The starting design is a nanobody modelled against a bacterial cupin domain-containing protein, which it meets with all three CDRs and part of its framework. Every structure and binding effect here is computed rather than measured.

Target: MIDHEENIKSIELRGDSLKNIKKQILIGPKDGFNGYMRMFTIGENGYTPYHTHDWYHVNYVTEGKGILRLGETENKLEKGSIAYVSPGMKHQFINTGKGDLKLLCLVPEKGDSY

Starting nanobody: QVQLVETGGGLVQPGGSLRLSCTASGFLFSDEYLTWYRQAPGKQRELVAVINLGDGFTNYTDSVRGRFTISRDNTKNMVYLQMNSLKPEDTAVYYCNVVGKTSWGQGTQVTVSS

The predicted pose of the binder on its target:
Amino acid sequence: MIDHEENIKSIELRGDSLKNIKKQILIGPKDGFNGYMRMFTIGENGYTPYHTHDWYHVNYVTEGKGILRLGETENKLEKGSIAYVSPGMKHQFINTGKGDLKLLCLVPEKGDSY
Amino acid sequence: QVQLVETGGGLVQPGGSLRLSCTASGFLFSDEYLTWYRQAPGKQRELVAVINLGDGFTNYTDSVRGRFTISRDNTKNMVYLQMNSLKPEDTAVYYCNVVGKTSWGQGTQVTVSS
Repeated sequence: MIDHEENIKSIELRGDSLKNIKKQILIGPKDGFNGYMRMFTIGENGYTPYHTHDWYHVNYVTEGKGILRLGETENKLEKGSIAYVSPGMKHQFINTGKGDLKLLCLVPEKGDSY
Repeated sequence: QVQLVETGGGLVQPGGSLRLSCTASGFLFSDEYLTWYRQAPGKQRELVAVINLGDGFTNYTDSVRGRFTISRDNTKNMVYLQMNSLKPEDTAVYYCNVVGKTSWGQGTQVTVSS
């Protein structure tokens, strides 16, 4: 399989503890991958929940500037930043720049059911 | 090594205003972010606002957007949080931090009650 992110449907995420987030499922089990590769687009003034979950995710920042909160620490994000968020680690992504903060998010199969 | 001191807290009535100050003991570089957090009793520390010290871009949690303004004084090592239209739910200890550079300080208590 080969495609382009422009052709993948975006879904707006909604909730009281997040803002201005779109998700695309780029590659998944239907393609023979044992997990999900997702793109998150966090628009201006956007942020994800400050939360935990029982699966890991791997992140690669493709565009923009931001902050990753990992527990009580704060970490700068920029194009090329990588992160491994362990199961149970409290975390939050925050957009701190003009334009979008975009990041790949790889999770195991159970990680996309939330 | 930058140290930060939060000041300006106090007791105010609902609808009132306060200005918090975050004073740095060391140099604040233009490629840094400064954050304000707050923590109410029995609650997690939550993001309130962030400013990019280089380009002045800001972000806010939704519960304070339009009421709070984060700003910097270019002539001093200070960042402010102007808090208007205060509500009882804004009652907390407020902390400032430079992302990746500082530890949590003592904070400054804000109490909003009639």

Numbering is sequential along each chain, with no antibody scheme. The binder's Tyr33, Thr35, Val99 and Gly100 sit against target strands carrying Ile67 and Glu74 to Lys76. CDR2 covers the target's Asn45 and its Thr96 to Lys98 loop, while the binder's framework Tyr37 and Asp62 reach target Glu74 and Lys19, respectively. Each candidate is compared with the parent sequence, meaning the best design so far.

## Candidate 1: L34M+F57Y

The predicted binding verdict for L34M+F57Y is much worse. The binder's Leu34 has no steady target contact, while Phe57 rests on target Thr96, Gly97 and Lys98. Tyrosine adds just a hydroxyl, yet the candidate has no reliable pose, and the parent's contacts don't explain why.

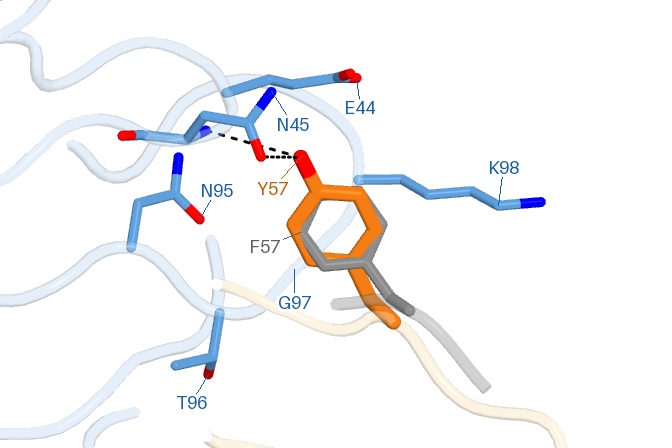
F57Y beside target Thr96, Gly97 and Lys98, with the old side chain gray, the new one orange and target residues blue. These views use one predicted model apiece and draw its polar contacts as dashes; some don't hold up in repeat predictions, and the text doesn't count them.

## Candidate 2: V99I+G100K

The V99I+G100K variant will presumably bind far more weakly than the parent sequence. In the parent, Val99 nestles against target Ile67 and Glu74 to Lys76, and Gly100 hydrogen-bonds backbone to backbone with Glu74. No convincing complex forms, perhaps because larger side chains disturb this close fit.

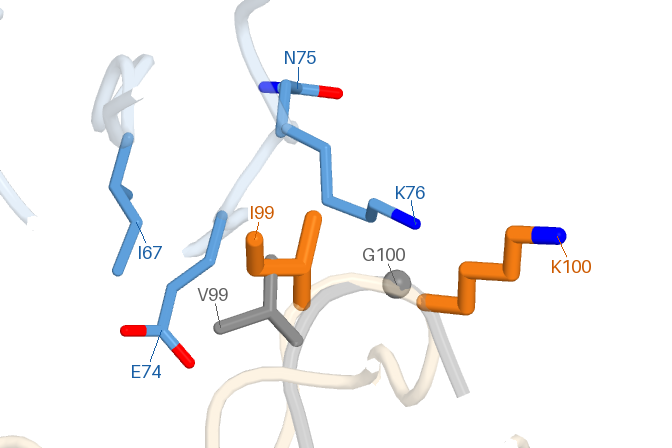
V99I+G100K near target Ile67, Glu74 and Lys76.

## Candidate 3: V99S+G100S

With V99S+G100S, predicted affinity falls sharply, and the placement is again uncertain. Even small side chains are not enough here. Serine gives up valine's hydrophobic surface against target Ile67, and at binder position 100 it may restrict a backbone shape that glycine allows.

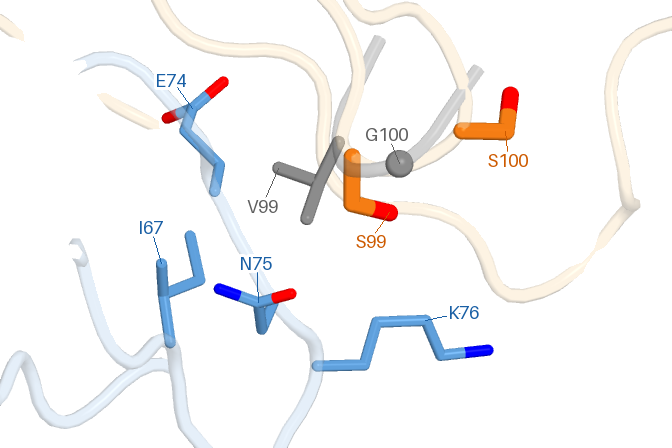
V99S+G100S near target Ile67, Glu74 and Asn75.

## Candidate 4: Y33W+G100R

In the predictions, Y33W+G100R appears to compromise binding severely. The binder's Tyr33 lies against target Ile67, Lys76 and Thr96, hydrogen-bonding to the last. Tryptophan is bulkier and lacks the hydroxyl, while arginine replaces the glycine paired with target Glu74. Either could account for the lack of a dependable pose.

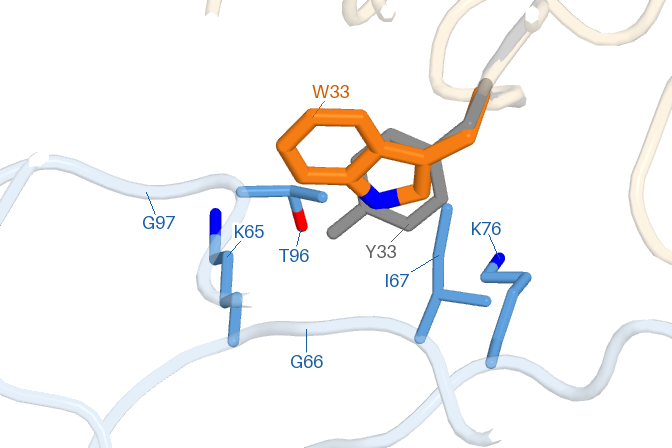
Y33W near target Ile67, Lys76 and Thr96.

## Candidate 5: F57Q+V99Y

For F57Q+V99Y, the computed verdict is much weaker binding. Glutamine removes the flat ring lying on target Gly97 and Lys98, and tyrosine puts a large ring where valine fits beside target Ile67. With two packing sites altered, the nanobody finds no clear position.

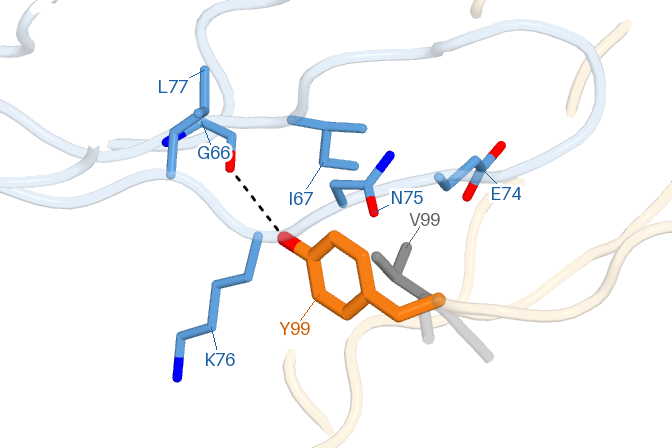
V99Y near target Ile67, Asn75 and Lys76.

## Candidate 6: V50Y+V99N

V50Y+V99N is expected to bind far less well than the parent sequence. The binder's Val50 touches target Thr96, where tyrosine may be too large, and asparagine makes Val99's contact with target Ile67 polar. The model cannot place the candidate with confidence.

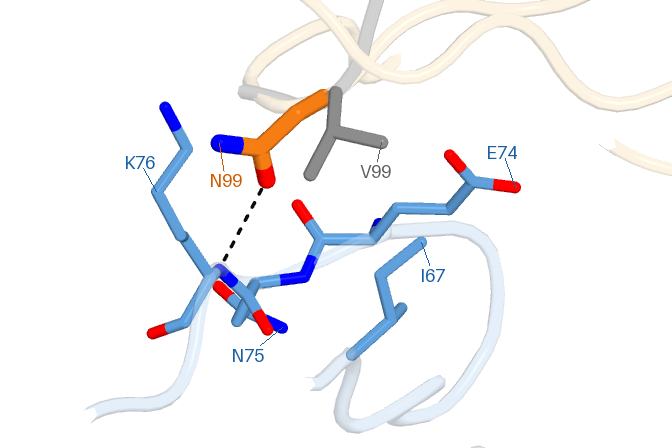
V99N near target Ile67, Glu74 and Lys76.

## Candidate 7: Y33R+N52R

Where Y33R+N52R is made, modelled affinity drops steeply. The binder loses Tyr33's ring, and Asn52, which only grazes target Thr96, becomes long and charged. No reliable pose emerges. Two new positive charges plausibly suit a surface bearing Lys65, Lys76 and Lys98 poorly.

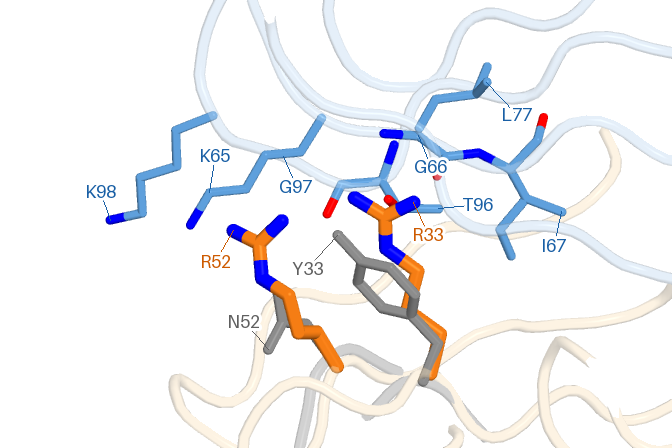
Y33R+N52R near target Lys65, Thr96 and Lys98.

## Candidate 8: T35N+V50Y

T35N+V50Y appears to damage predicted binding badly, leaving no credible pose. The binder's Thr35 hydrogen-bonds to target Glu74, which asparagine could also do, though with different geometry. Tyr50 has now featured in two large losses, suggesting crowding at target Thr96, but it has not been tested alone.

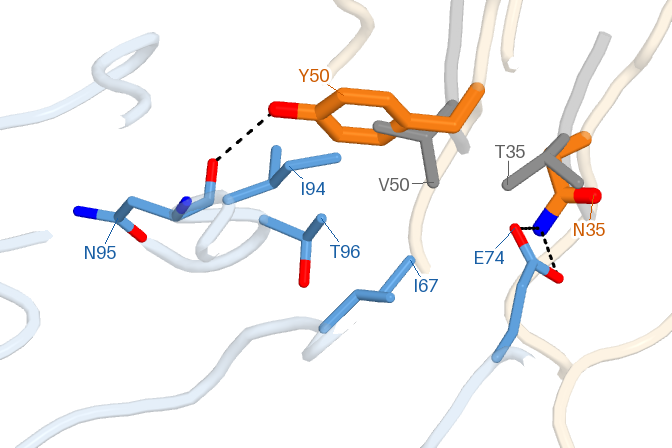
T35N+V50Y near target Glu74, Ile94 and Thr96.

## Candidate 9: N59I+G100A

The modelled verdict on N59I+G100A is far worse, with no settled pose. The binder's Asn59 touches target Asn45 and hydrogen-bonds to the backbone of Gly46 and Asn95, which isoleucine's side chain cannot do. Alanine is also the fourth replacement for Gly100 to accompany a large loss, so the glycine may matter as well.

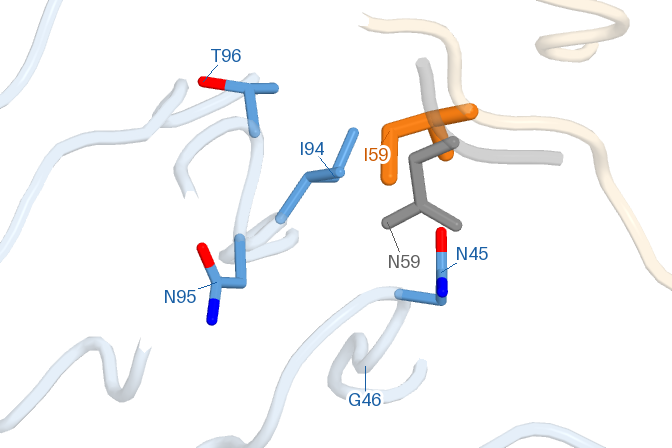
N59I near target Asn45, Gly46 and Asn95.

## Candidate 10: D31W+Y33L

The D31W+Y33L variant will presumably bind on par with the parent sequence, which stays in place. The binder's Trp31 keeps the backbone hydrogen bond to target Lys76 but loses aspartate's salt bridge. Leu33 merely brushes Lys76, giving up tyrosine's contacts with target Ile67 and Thr96, while binder Arg65 gains a hydrogen bond to target Asn45. Neither the salt bridge nor the tyrosine ring seems essential.

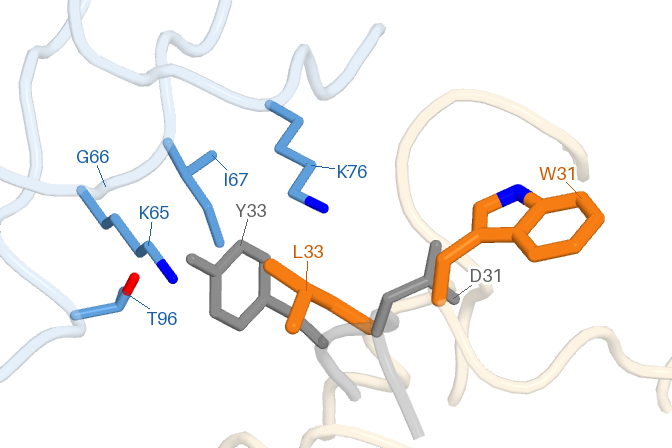
D31W+Y33L near target Ile67, Lys76 and Thr96.

## Candidate 11: T58I+N59Y

With T58I+N59Y, predicted affinity climbs, and this becomes the parent sequence. The binder's Tyr59 trades asparagine's backbone hydrogen bonds for packing across target Asn45, Ile94 and Thr96. Ile58 makes no steady contact, whereas threonine grazed Asn45. The broad ring is therefore the likelier contributor, although the pair is not separated.

Elsewhere, binder Val50 reaches target Ile67 and Arg65 hydrogen-bonds to target Asn45. The gain comes despite losing the binder's Asp31 salt bridge, Tyr33's packing on target Thr96 and Tyr37's hydrogen bond to target Arg69.

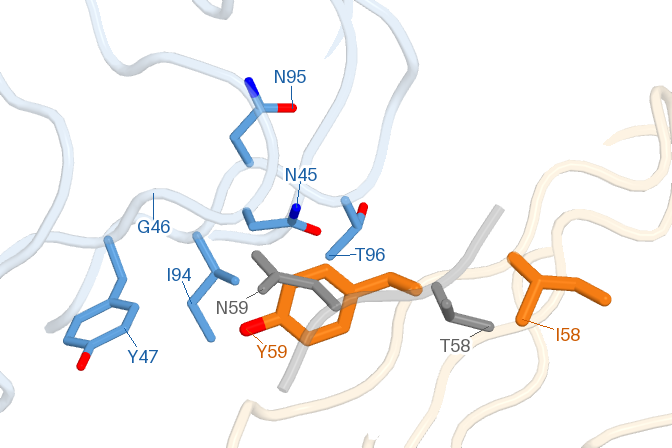
T58I+N59Y near target Asn45, Ile94 and Thr96.

## Candidate 12: Y33R+Y59D

Y33R+Y59D appears to cut predicted binding drastically, and no trustworthy pose remains. The binder's Tyr33 now lies on target Gly66, Ile67 and Lys76, and Tyr59 covers target Ile94 and Thr96. Replacing both rings with charges probably sacrifices packing and makes these positions harder to bury.

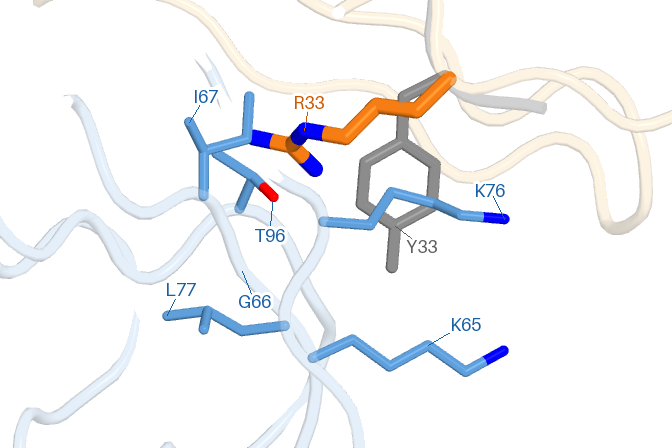
Y33R near target Lys65, Ile67 and Lys76.

## Candidate 13: V50D+F57L

The computed verdict for V50D+F57L is much worse, with the placement unresolved. Aspartate brings a charge to where the binder's Val50 meets target Ile67 and Thr96, with no obvious positive partner. Leucine stays hydrophobic but lacks the flat face that Phe57 lays on target Gly97. Either could be costly.

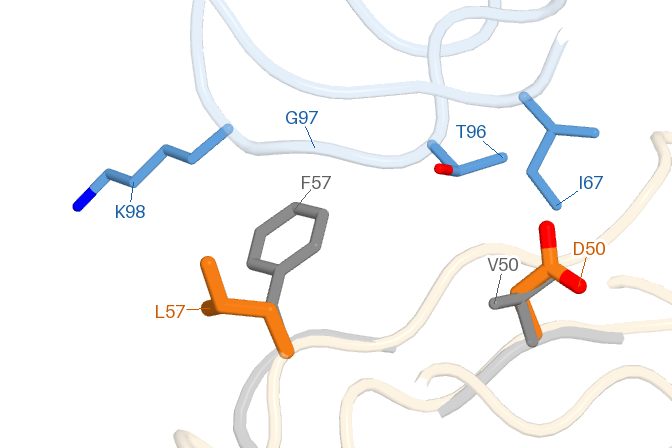
V50D+F57L near target Ile67, Thr96 and Gly97.

## Candidate 14: D31V+Y33G

D31V+Y33G is expected to bind more weakly than the parent sequence. The binder loses Asp31's backbone hydrogen bond to target Lys76 and all of Tyr33's packing, and neither replacement keeps a steady contact. The pose shifts, letting binder Glu32 form a salt bridge with Lys76 but also bringing it near the like-charged target Glu78. Since leucine was tolerated at position 33, some side-chain bulk may help there.

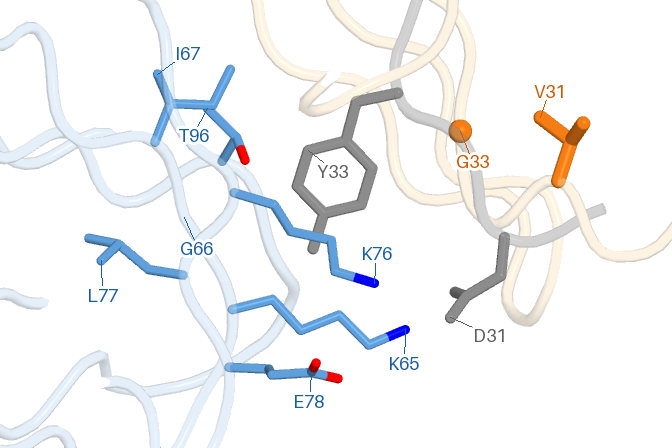
D31V+Y33G near target Ile67, Lys76 and Glu78.

## Candidate 15: Y33M+F57H

Where Y33M+F57H is made, modelled affinity rises, and both mutations join the parent sequence. The binder's Met33 lies along target Lys65, Gly66 and Ile67, where its flexible, nonpolar chain may follow the strand better than a rigid ring. His57 keeps a ring against target Gly97 and Lys98 and adds a hydrogen bond to the Gly97 backbone, which phenylalanine's side chain cannot make.

Binder Asn52 also bonds to the target's Thr96 backbone, and the salt bridge from Asp31 to target Lys76 returns, though a few contacts go, including Val50's with target Ile67. The credit belongs to the pair.

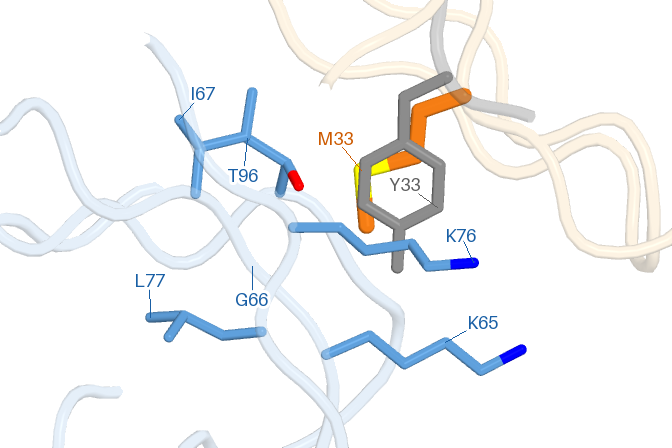
Y33M along target Lys65, Gly66 and Ile67.

## Candidate 16: M33Y+Y59N

In the predictions, M33Y+Y59N appears to weaken binding. Both positions return to their starting residues. The binder's Tyr33 touches target Ile67 and Lys76 instead of following Lys65 and Gly66, and Asn59 hydrogen-bonds to target Asn45 but no longer covers Ile94. His57 and Asn52 also lose their bonds to the target backbone, so those may depend on the surrounding packing.

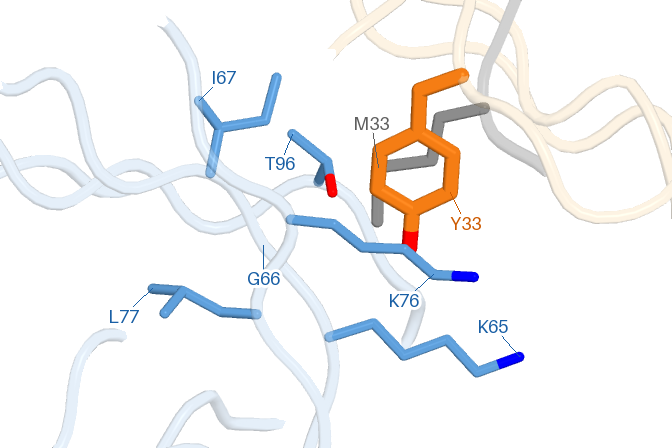
M33Y near target Lys65, Ile67 and Lys76.

## Candidate 17: H57W+Y59L

The predicted verdict on H57W+Y59L is weaker binding. The binder's Trp57 retains histidine's packing and its bond to the target's Gly97 backbone, even extending to Glu44. Leu59, however, only skims the patch that tyrosine covered, and Met33 loses target Lys65 and Gly66. The contacts point more toward position 59, suggesting that hydrophobicity alone is insufficient there.

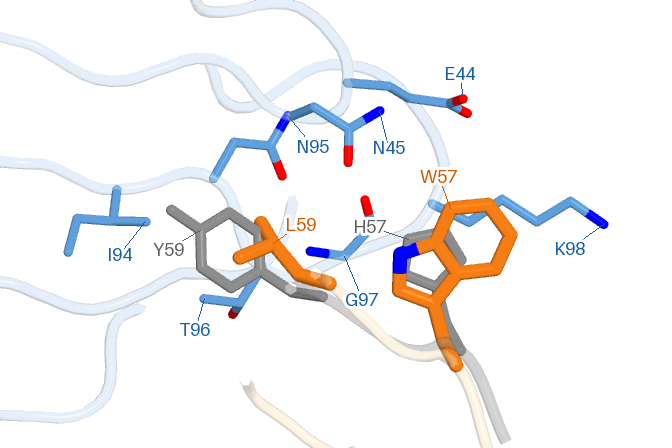
H57W+Y59L near target Glu44, Ile94 and Gly97.

## Candidate 18: D55S+Y59Q

The D55S+Y59Q variant will presumably bind much more weakly than the parent sequence, and it has no well-defined pose. The binder's Asp55 only grazes target Lys98, though its charge may still attract it. Glutamine removes Tyr59's broad contact with target Asn45, Ile94 and Thr96, which looks like the greater loss.

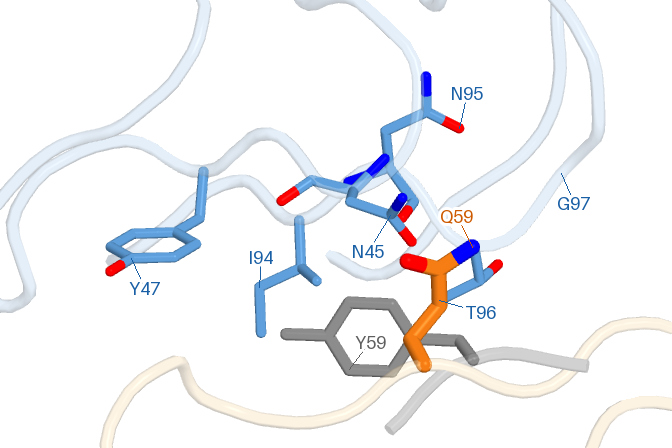
Y59Q near target Asn45, Ile94 and Thr96.

## Candidate 19: D55F+Y59G

With D55F+Y59G, computed affinity plunges, and the nanobody cannot be placed reliably. Glycine leaves no side chain to cover target Ile94 and Thr96, and phenylalanine removes the negative charge near target Lys98. Both candidates that replace the binder's Asp55 also lose Tyr59, so the aspartate's own importance remains unknown.

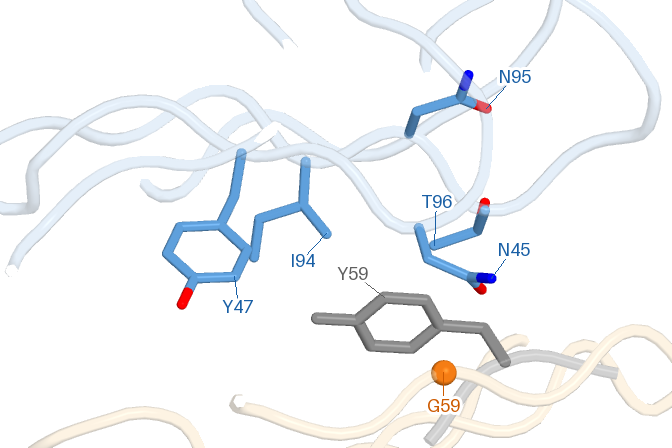
Y59G near target Asn45, Ile94 and Thr96.

## The resulting design

The best design is candidate 15, which carries Y33M+F57H+T58I+N59Y relative to the start. It is predicted to bind far better than the starting nanobody, with moderate confidence in the modelled interface.

Final sequence: QVQLVETGGGLVQPGGSLRLSCTASGFLFSDEMLTWYRQAPGKQRELVAVINLGDGHIYYTDSVRGRFTISRDNTKNMVYLQMNSLKPEDTAVYYCNVVGKTSWGQGTQVTVSS

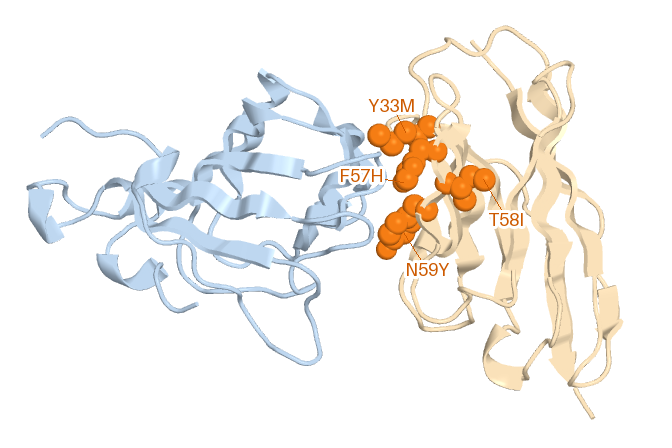
The final complex, with the target pale blue, the binder pale orange and side chains that differ from the start as orange spheres.

## What this target wants

The predictions favor close packing by uncharged side chains, supported by hydrogen bonds to the target's backbone. On the binder, that means a broad aromatic tyrosine at 59 across target Asn45, Ile94 and Thr96, and a flexible methionine at 33 along target Lys65 to Ile67. At 57 they favor histidine, a compact ring that can bond to the target's Gly97 backbone. A polar ring is no guarantee, since the tyrosine candidate there fares badly.

They also favor keeping the binder's Val50 against target Thr96, Val99 against Ile67, Asn75 and Lys76, and Gly100 paired with the Glu74 backbone. Every candidate altering one of these three is predicted to bind far worse. Salt bridges from binder Asp31 to target Lys76 and from Asp62 to Lys19 flank the interface, though the first appears dispensable.

The changes to avoid are arginine or glycine at binder position 33, aspartate or a large ring at 50, and giving up the ring at 57 or 59. Because all mutations come in pairs, these preferences for individual positions remain inferences.